The target was a DUF1876 domain-containing protein from Streptomycetaceae.

Target sequence: MPRTGEWSVRLYLFEEDRTTKARMVLDTGTASLTGHGSAQCRPEDVDVPEIGDELAGSRAMSDLAAQLMKTAYDDLDGVRASAHGRRRESDRPLGHPVT

Starting antibody Fv, numbered sequentially along each chain: VH: EVQLVESGGGLVQPGGSLRLSCAASGFTNSFYTMHWVRQAPGKGLEWVASIYVYLGDTYYADSVKGRFTISADTSKNTAYLQMNSLRAEDTAVYYCARNEGNLFIAYWGQGTLVTVSS VL: DIQMTQSPSSLSASVGDRVTITCRASQSIDEFLAWYQQKPGKAPKLLIYSASNLQSGVPSRFSGSRSGTDFTLTISSLQPEDFATYYCQQNLFFPLTFGQGTKVEIK

All structures were modelled, and the effects on binding are estimates that no experiment has tested.

## Step 1: Heavy 53, 56, 59 and light 30

The mutations were heavy valine 53 to asparagine, glycine 56 to phenylalanine and tyrosine 59 to histidine, with light aspartate 30 to serine. Of these heavy residues, only Tyr59 reached the target, grazing His36. Light Asp30 formed a salt bridge with target Arg10 and lay against Tyr12, hydrogen-bonded to it.

The variant was predicted to bind far more weakly than the starting design, which remained the incumbent. It could not be placed reliably on the target. Losing the charge opposite Arg10 may have contributed, as may crowding the heavy loop with phenylalanine.

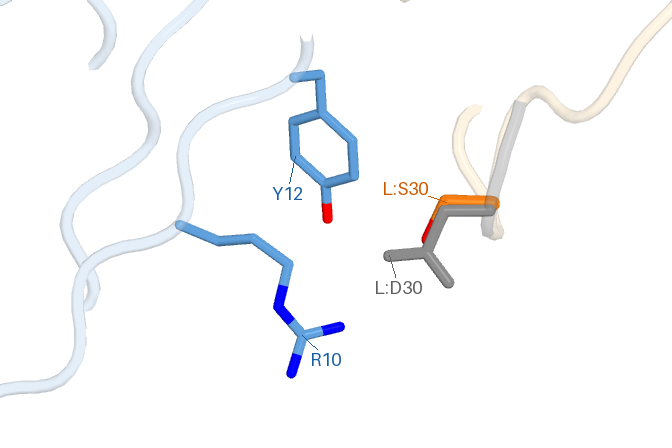
Light aspartate 30 to serine near target Arg10 and Tyr12, with the old side chain gray, the new one orange and target residues blue. Only one of the repeated predictions is pictured each time, with dashes for its possible hydrogen bonds; only those that persist from model to model count as bonds in the text.

## Step 2: Heavy 57, 101, 103 and light 92

Heavy aspartate 57 to threonine, glycine 101 to arginine and leucine 103 to isoleucine accompanied light leucine 92 to isoleucine. Heavy Asp57 sat near the like-charged target Asp63, Gly101 had no lasting contact, and Leu103 brushed target Arg23 and Val25. Light Leu92 rested on target Tyr12 and Arg23, hydrogen-bonding to the arginine through its backbone.

The calculation strongly disfavored the set, and no dependable pose emerged. A bulky arginine or the branched isoleucines might have distorted the loops.

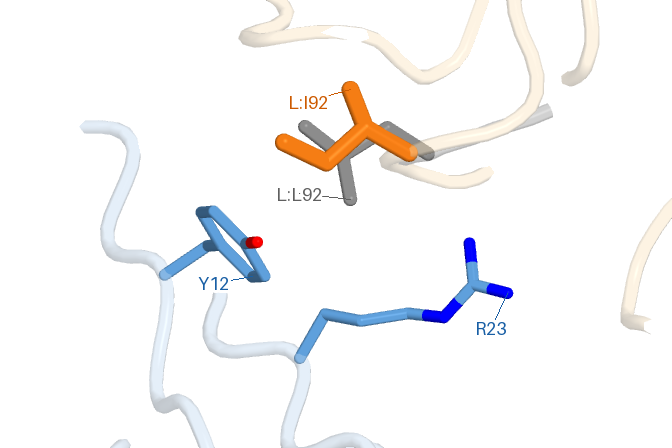
Light leucine 92 to isoleucine beside target Tyr12 and Arg23.

## Step 3: Heavy 54 and light 93

This step paired heavy tyrosine 54 to leucine with light phenylalanine 93 to aspartate. The tyrosine leaned on target Lys70, while the phenylalanine covered target Tyr12, Leu13, Phe14, Lys21, Ala22 and Arg23.

The modelled interaction got much weaker, and its geometry was uncertain. A short, charged side chain probably suited that partly aromatic surface poorly, although the heavy mutation could share the blame.

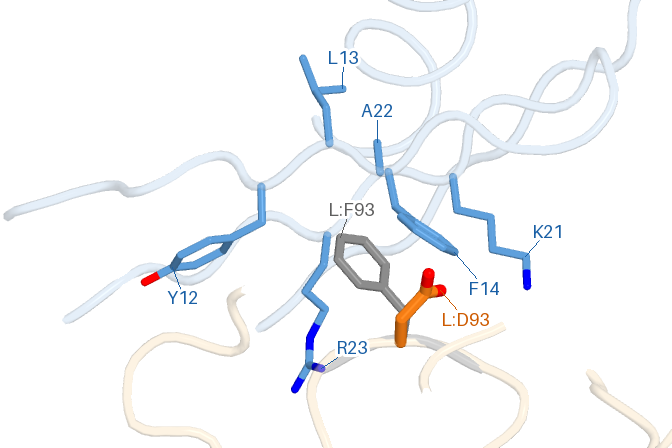
Light phenylalanine 93 to aspartate, overlaid on the earlier pose near target Tyr12, Phe14, Lys21 and Arg23.

## Step 4: Heavy 31 and light 95

Heavy phenylalanine 31 to tryptophan came with light proline 95 to lysine. Heavy Phe31, in CDR-H1, had no persistent target contact, and light Pro95 only grazed target Lys21.

The pair was predicted to bind far more tightly and became the incumbent. In a shifted pose, heavy Trp31 hydrogen-bonded to target Asp63 and lay across helical Ala66, Gln67 and Lys70. Heavy Tyr52 moved its hydrogen bond from target His36 to Asp63, and heavy Tyr59 settled against target Lys21. Heavy Tyr54 left target Lys70, and heavy Asp57 was no longer close to Asp63.

Tryptophan offers a broad ring and a hydrogen-bond donor, which plausibly suited this helix. Light Lys95 found no stable partner here, but removing proline could also have helped the shift.

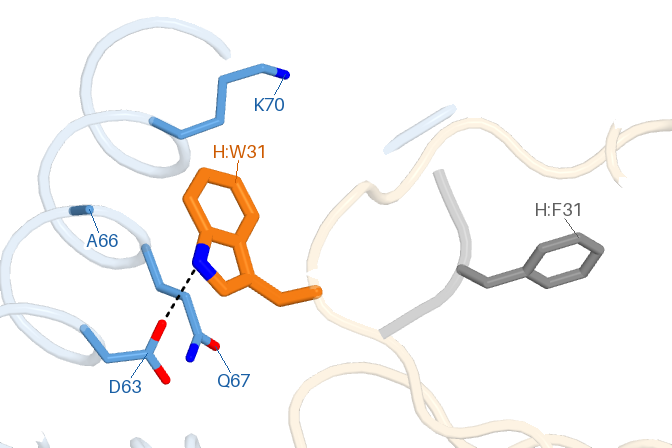
Heavy phenylalanine 31 to tryptophan by target Asp63, Ala66, Gln67 and Lys70, with the old binder overlaid on the new pose.

## Step 5: Light 32 and 94

The light chain received phenylalanine 32 to isoleucine and phenylalanine 94 to tryptophan. Phe32 had touched target Arg10, Tyr12 and Val25, and Phe94 target Phe14, Lys21 and Arg23.

Predicted binding was about the same, so the incumbent stayed. Light Ile32 fell out of steady contact, and light Leu92 and Phe93 lost their packing against target Phe14. Light Trp94 kept the old contacts and added target Ala22, perhaps offsetting those losses.

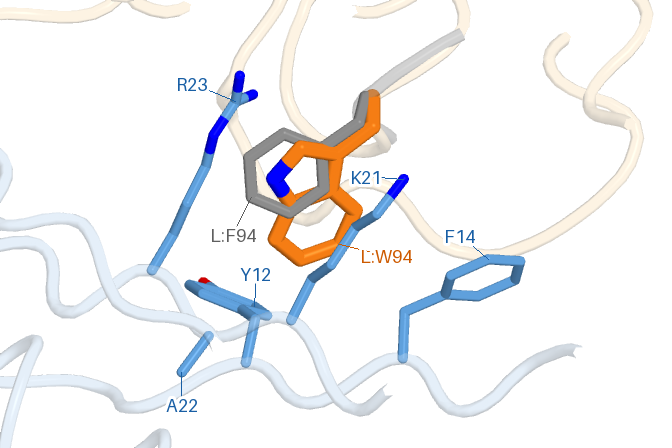
Light phenylalanine 94 to tryptophan among target Phe14, Lys21, Ala22 and Arg23.

## Step 6: Heavy 55 and light 30, 32, 94

Heavy leucine 55 to histidine joined light aspartate 30 to tryptophan, phenylalanine 32 to tyrosine and phenylalanine 94 to aspartate. Heavy Leu55 skimmed target His36 and Asp63. Light Asp30 and Phe32 engaged the patch around target Arg10 and Tyr12, while light Phe94 covered target Phe14, Lys21 and Arg23.

These mutations were predicted to impair binding severely, leaving no trustworthy pose. Likely costs included removing the salt bridge to Arg10 and replacing a packed ring with a carboxylate.

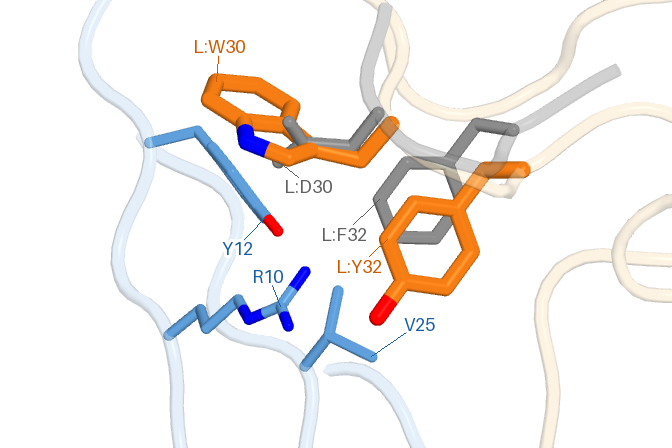
Light phenylalanine 32 to tyrosine and aspartate 30 to tryptophan near target Arg10, Tyr12 and Val25.

## Step 7: Heavy 33 and light 93

The mutations were heavy threonine 33 to aspartate and light phenylalanine 93 to tyrosine. The threonine had no regular partner, and the phenylalanine now rested on target Phe14.

The variant was heavily disfavored by the calculation. Light Tyr93 kept the Phe14 contact, heavy Asp33 brushed target His36, and heavy Leu55 gained packing against target Asp63. Heavy Trp31, however, lost its hydrogen bond to Asp63, suggesting that the added negative charge unsettled this acidic site.

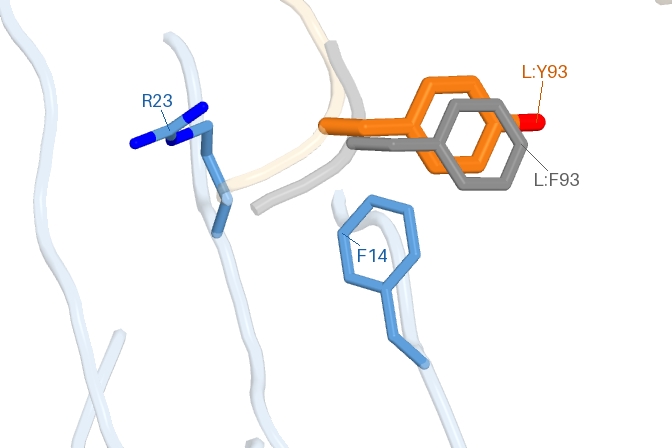
Light phenylalanine 93 to tyrosine with target Phe14 and Arg23.

## Step 8: Heavy 54, 59 and light 91, 93

Heavy tyrosine 54 to arginine and tyrosine 59 to glycine were combined with light asparagine 91 to glycine and phenylalanine 93 to tyrosine. Heavy Tyr54 just reached target Asp63 and Ala66, and heavy Tyr59 lay on target Lys21. The light Asn91 backbone hydrogen-bonded to target Arg23, and light Phe93 touched target Phe14.

The modelled interaction got stronger, and all four mutations entered the incumbent. Heavy Arg54 formed a salt bridge with Asp63, whose backbone also gained a hydrogen bond from heavy Trp31. Heavy Gly59 scarcely met Lys21, but that lysine gained a salt bridge with heavy Asp57 and a hydrogen bond to the heavy Thr58 backbone. The mutated light positions kept their contacts, while light Phe94 left Arg23.

Better charge pairing was a likely reason. The presence of light Tyr93 also pointed toward heavy Asp33 as the trouble in step 7.

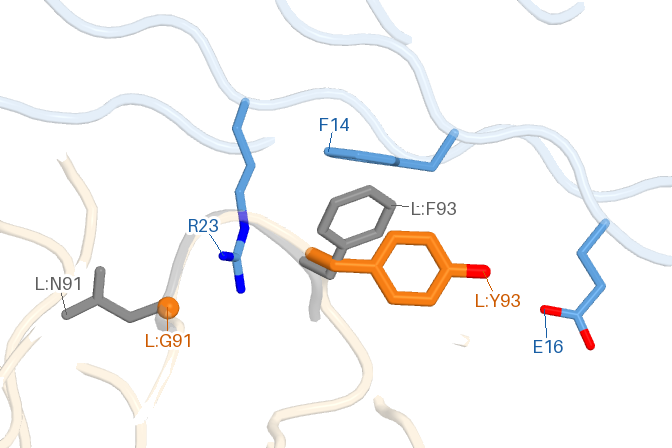
Light phenylalanine 93 to tyrosine and asparagine 91 to glycine near target Phe14, Glu16 and Arg23.

## Step 9: Heavy 101 and light 30

Heavy glycine 101 to serine accompanied light aspartate 30 to valine. The glycine shared a backbone-to-backbone hydrogen bond with target Thr34, and the aspartate bonded to target Arg10 and Tyr12.

This design was predicted to bind more weakly. Heavy Ser101 kept its bond, bonded further to Thr34 and touched target Leu33. Light Val30 merely rested on Tyr12, so its lost salt bridge and hydrogen bond probably outweighed those gains.

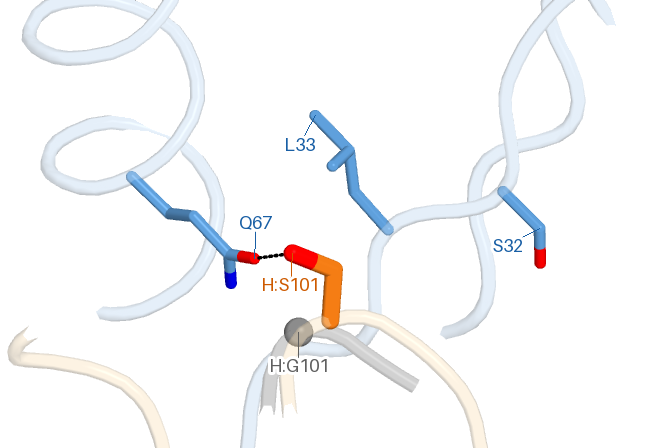
Heavy glycine 101 to serine near target Ser32, Leu33 and Gln67.

## Step 10: Light 32, 91, 93 and 94

The light mutations were phenylalanine 32 to methionine, glycine 91 to serine, tyrosine 93 to lysine and phenylalanine 94 to tryptophan. Phe32 covered target Arg10, Tyr12 and Val25, and the Gly91 backbone bonded to target Arg23. Tyr93 and Phe94 met target Phe14, with Phe94 also reaching target Lys21.

The modelled interaction was essentially unchanged, and the incumbent was retained. Light Met32 kept only Val25, while the other positions preserved their contacts. Light Lys93 added a salt bridge with target Glu16, which may have compensated.

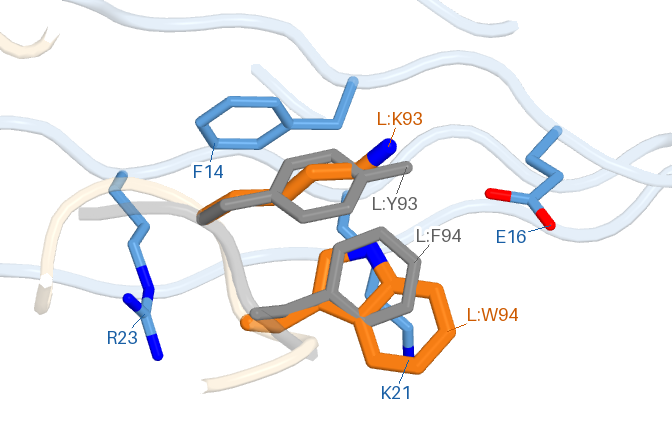
Light phenylalanine 94 to tryptophan and tyrosine 93 to lysine by target Phe14, Glu16, Lys21 and Arg23.

## Step 11: Heavy 52, 57, 101 and light 94

Heavy tyrosine 52 to isoleucine, aspartate 57 to glutamine and glycine 101 to leucine came with light phenylalanine 94 to leucine. Heavy Tyr52 touched target His36 and hydrogen-bonded to Asp63, heavy Asp57 paired with target Lys21, and heavy Gly101 bonded to target Thr34. Light Phe94 lay against target Phe14 and Lys21.

Binding was predicted to be far weaker, with no clear placement of the antibody. Removing the tyrosine hydroxyl and the aspartate charge could have mattered, but neither loss was isolated.

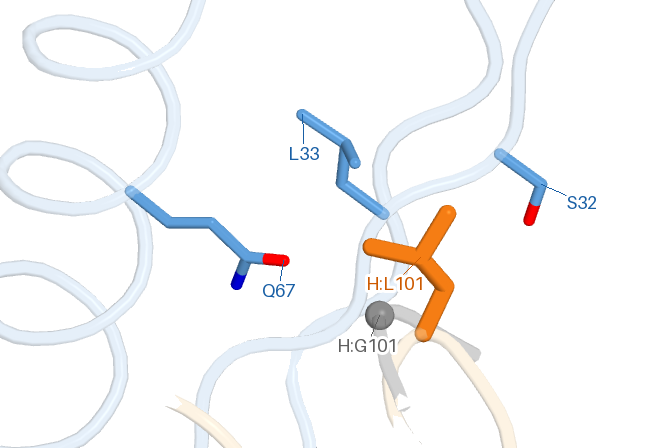
Heavy glycine 101 to leucine, superimposed on the earlier pose near target Ser32, Leu33 and Gln67.

## Step 12: Heavy 103 and light 31

This step combined heavy leucine 103 to glutamine and light glutamate 31 to tyrosine. The leucine nestled against target Arg23 and Thr34, and the glutamate formed a salt bridge with target Arg10.

The calculation disfavored the pair. Neither replacement held a contact, and light Phe32 came off Arg10. Lost nonpolar packing, lost charge pairing or both could explain the result.

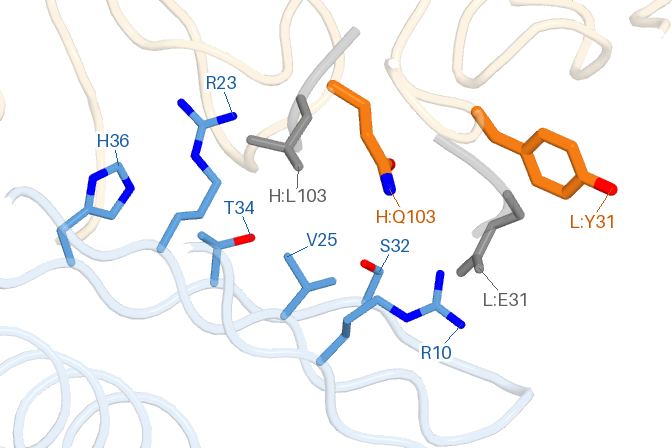
Heavy leucine 103 to glutamine and light glutamate 31 to tyrosine with target Arg10, Arg23, Val25 and Thr34.

## Step 13: Heavy 55, 57, 103 and light 92

Heavy leucine 55 to phenylalanine, aspartate 57 to leucine and leucine 103 to glutamine joined light leucine 92 to tryptophan. Heavy Leu55 touched target Asp63, Asp57 paired with target Lys21, and Leu103 met target Arg23 and Thr34. Light Leu92 sat against target Tyr12 and Phe14, its backbone bonded to Arg23.

The modelled interaction became much weaker and gave no reliable pose. The larger rings may not have fitted, and leucine could not replace the salt bridge.

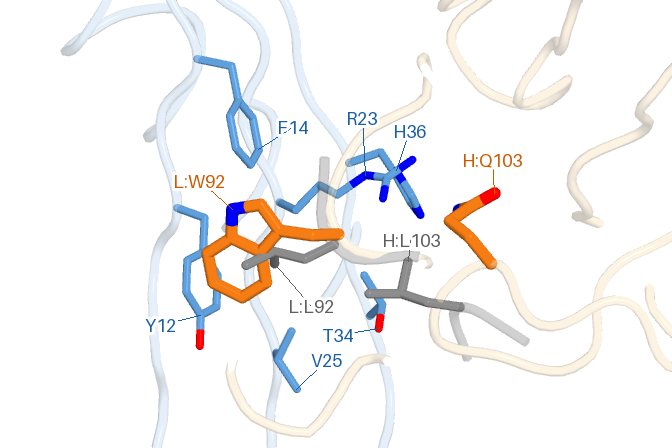
Light leucine 92 to tryptophan and heavy leucine 103 to glutamine, overlaid on the earlier pose near target Tyr12, Phe14, Arg23 and Thr34.

## Step 14: Heavy 31, 57, 59 and light 93

The mutations were heavy tryptophan 31 to valine, aspartate 57 to proline and glycine 59 to proline, with light tyrosine 93 to lysine. Heavy Trp31 bonded to target Asp63 and covered the adjoining helix. Heavy Asp57 paired with target Lys21, which heavy Gly59 grazed, and light Tyr93 touched target Phe14.

The set was predicted to impair binding greatly, and its contacts could not be assigned. Valine probably could not stand in for tryptophan, and the prolines may have bent CDR-H2. Light Lys93, tolerated in step 10, was less suspect.

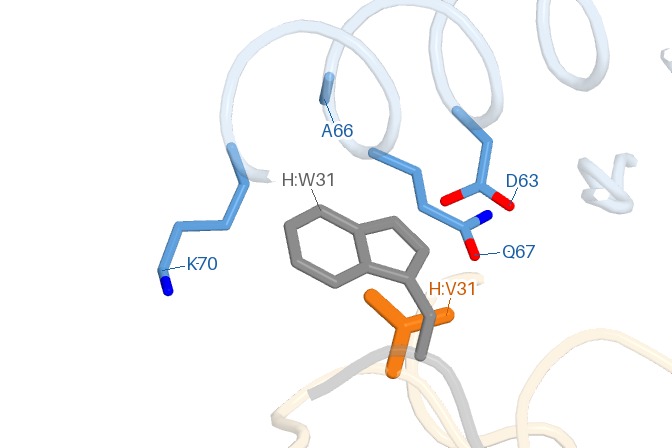
Heavy tryptophan 31 to valine, placed on the earlier pose by target Asp63, Ala66, Gln67 and Lys70.

## Step 15: Heavy 58 and light 31

Heavy threonine 58 to serine was paired with light glutamate 31 to glutamine. The threonine backbone bonded to target Lys21, and the glutamate paired with target Arg10.

The variant was predicted to bind more weakly than the incumbent. Heavy Ser58 preserved its bond, but light Gln31 lost contact and light Phe32 again left Arg10. Since glutamine closely matches glutamate in size, the missing charge was the likeliest cause.

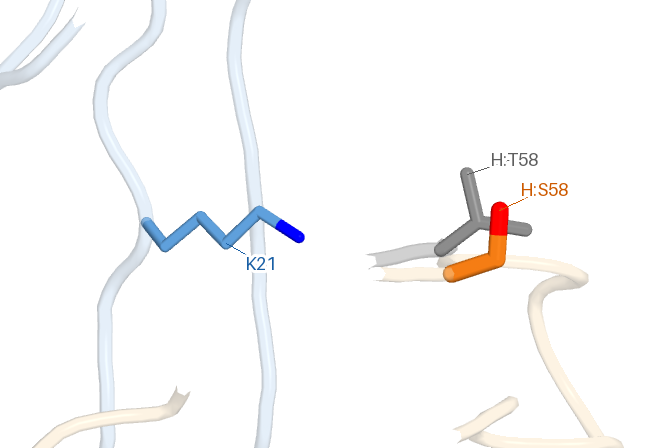
Heavy threonine 58 to serine beside target Lys21.

## What the predictions favored

The best design carried the mutations of steps 4 and 8 and was predicted to bind far more tightly than the start.

Final sequence: VH: EVQLVESGGGLVQPGGSLRLSCAASGFTNSWYTMHWVRQAPGKGLEWVASIYVRLGDTGYADSVKGRFTISADTSKNTAYLQMNSLRAEDTAVYYCARNEGNLFIAYWGQGTLVTVSS VL: DIQMTQSPSSLSASVGDRVTITCRASQSIDEFLAWYQQKPGKAPKLLIYSASNLQSGVPSRFSGSRSGTDFTLTISSLQPEDFATYYCQQGLYFKLTFGQGTKVEIK

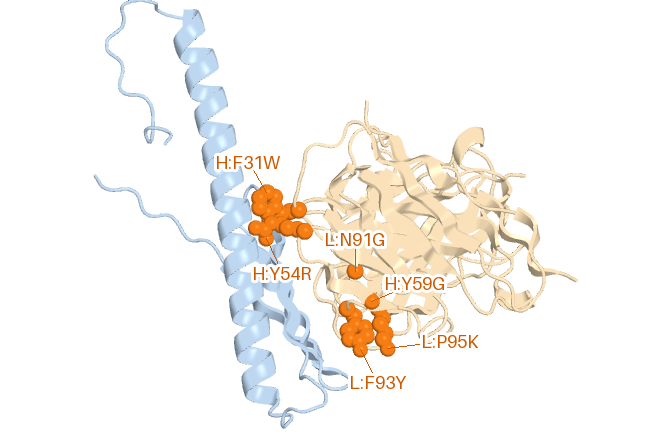
The final complex, with the target pale blue, the binder pale orange and side chains that differ from the start as orange spheres.

At the target helix, the predictions favored a broad, hydrogen-bonding ring at heavy 31, with heavy Tyr52 and a positive Arg54 also engaging target Asp63. On the strands, they favored complementary charges: light Asp30 and Glu31 opposite target Arg10, and heavy Asp57 opposite target Lys21. Light Lys95 also paired with target Glu16 in the final model.

Nonpolar packing came from heavy Leu103 against target Arg23 and Thr34, and from light Phe32, Leu92, Tyr93 and Phe94 around target Tyr12 and Phe14. Light 32, 93 and 94 accepted some other sizeable side chains in combination. Heavy 58 and 101 and light 91 bonded through their backbones, with small side chains sufficing.

Mutations always came in groups, so individual effects remained inferences. With that caution, the predictions favored avoiding loss of the acids facing target Arg10, new aspartates at heavy 33 or light 93 and 94, glutamine at heavy 103, and added bulk at heavy 101 or light 92.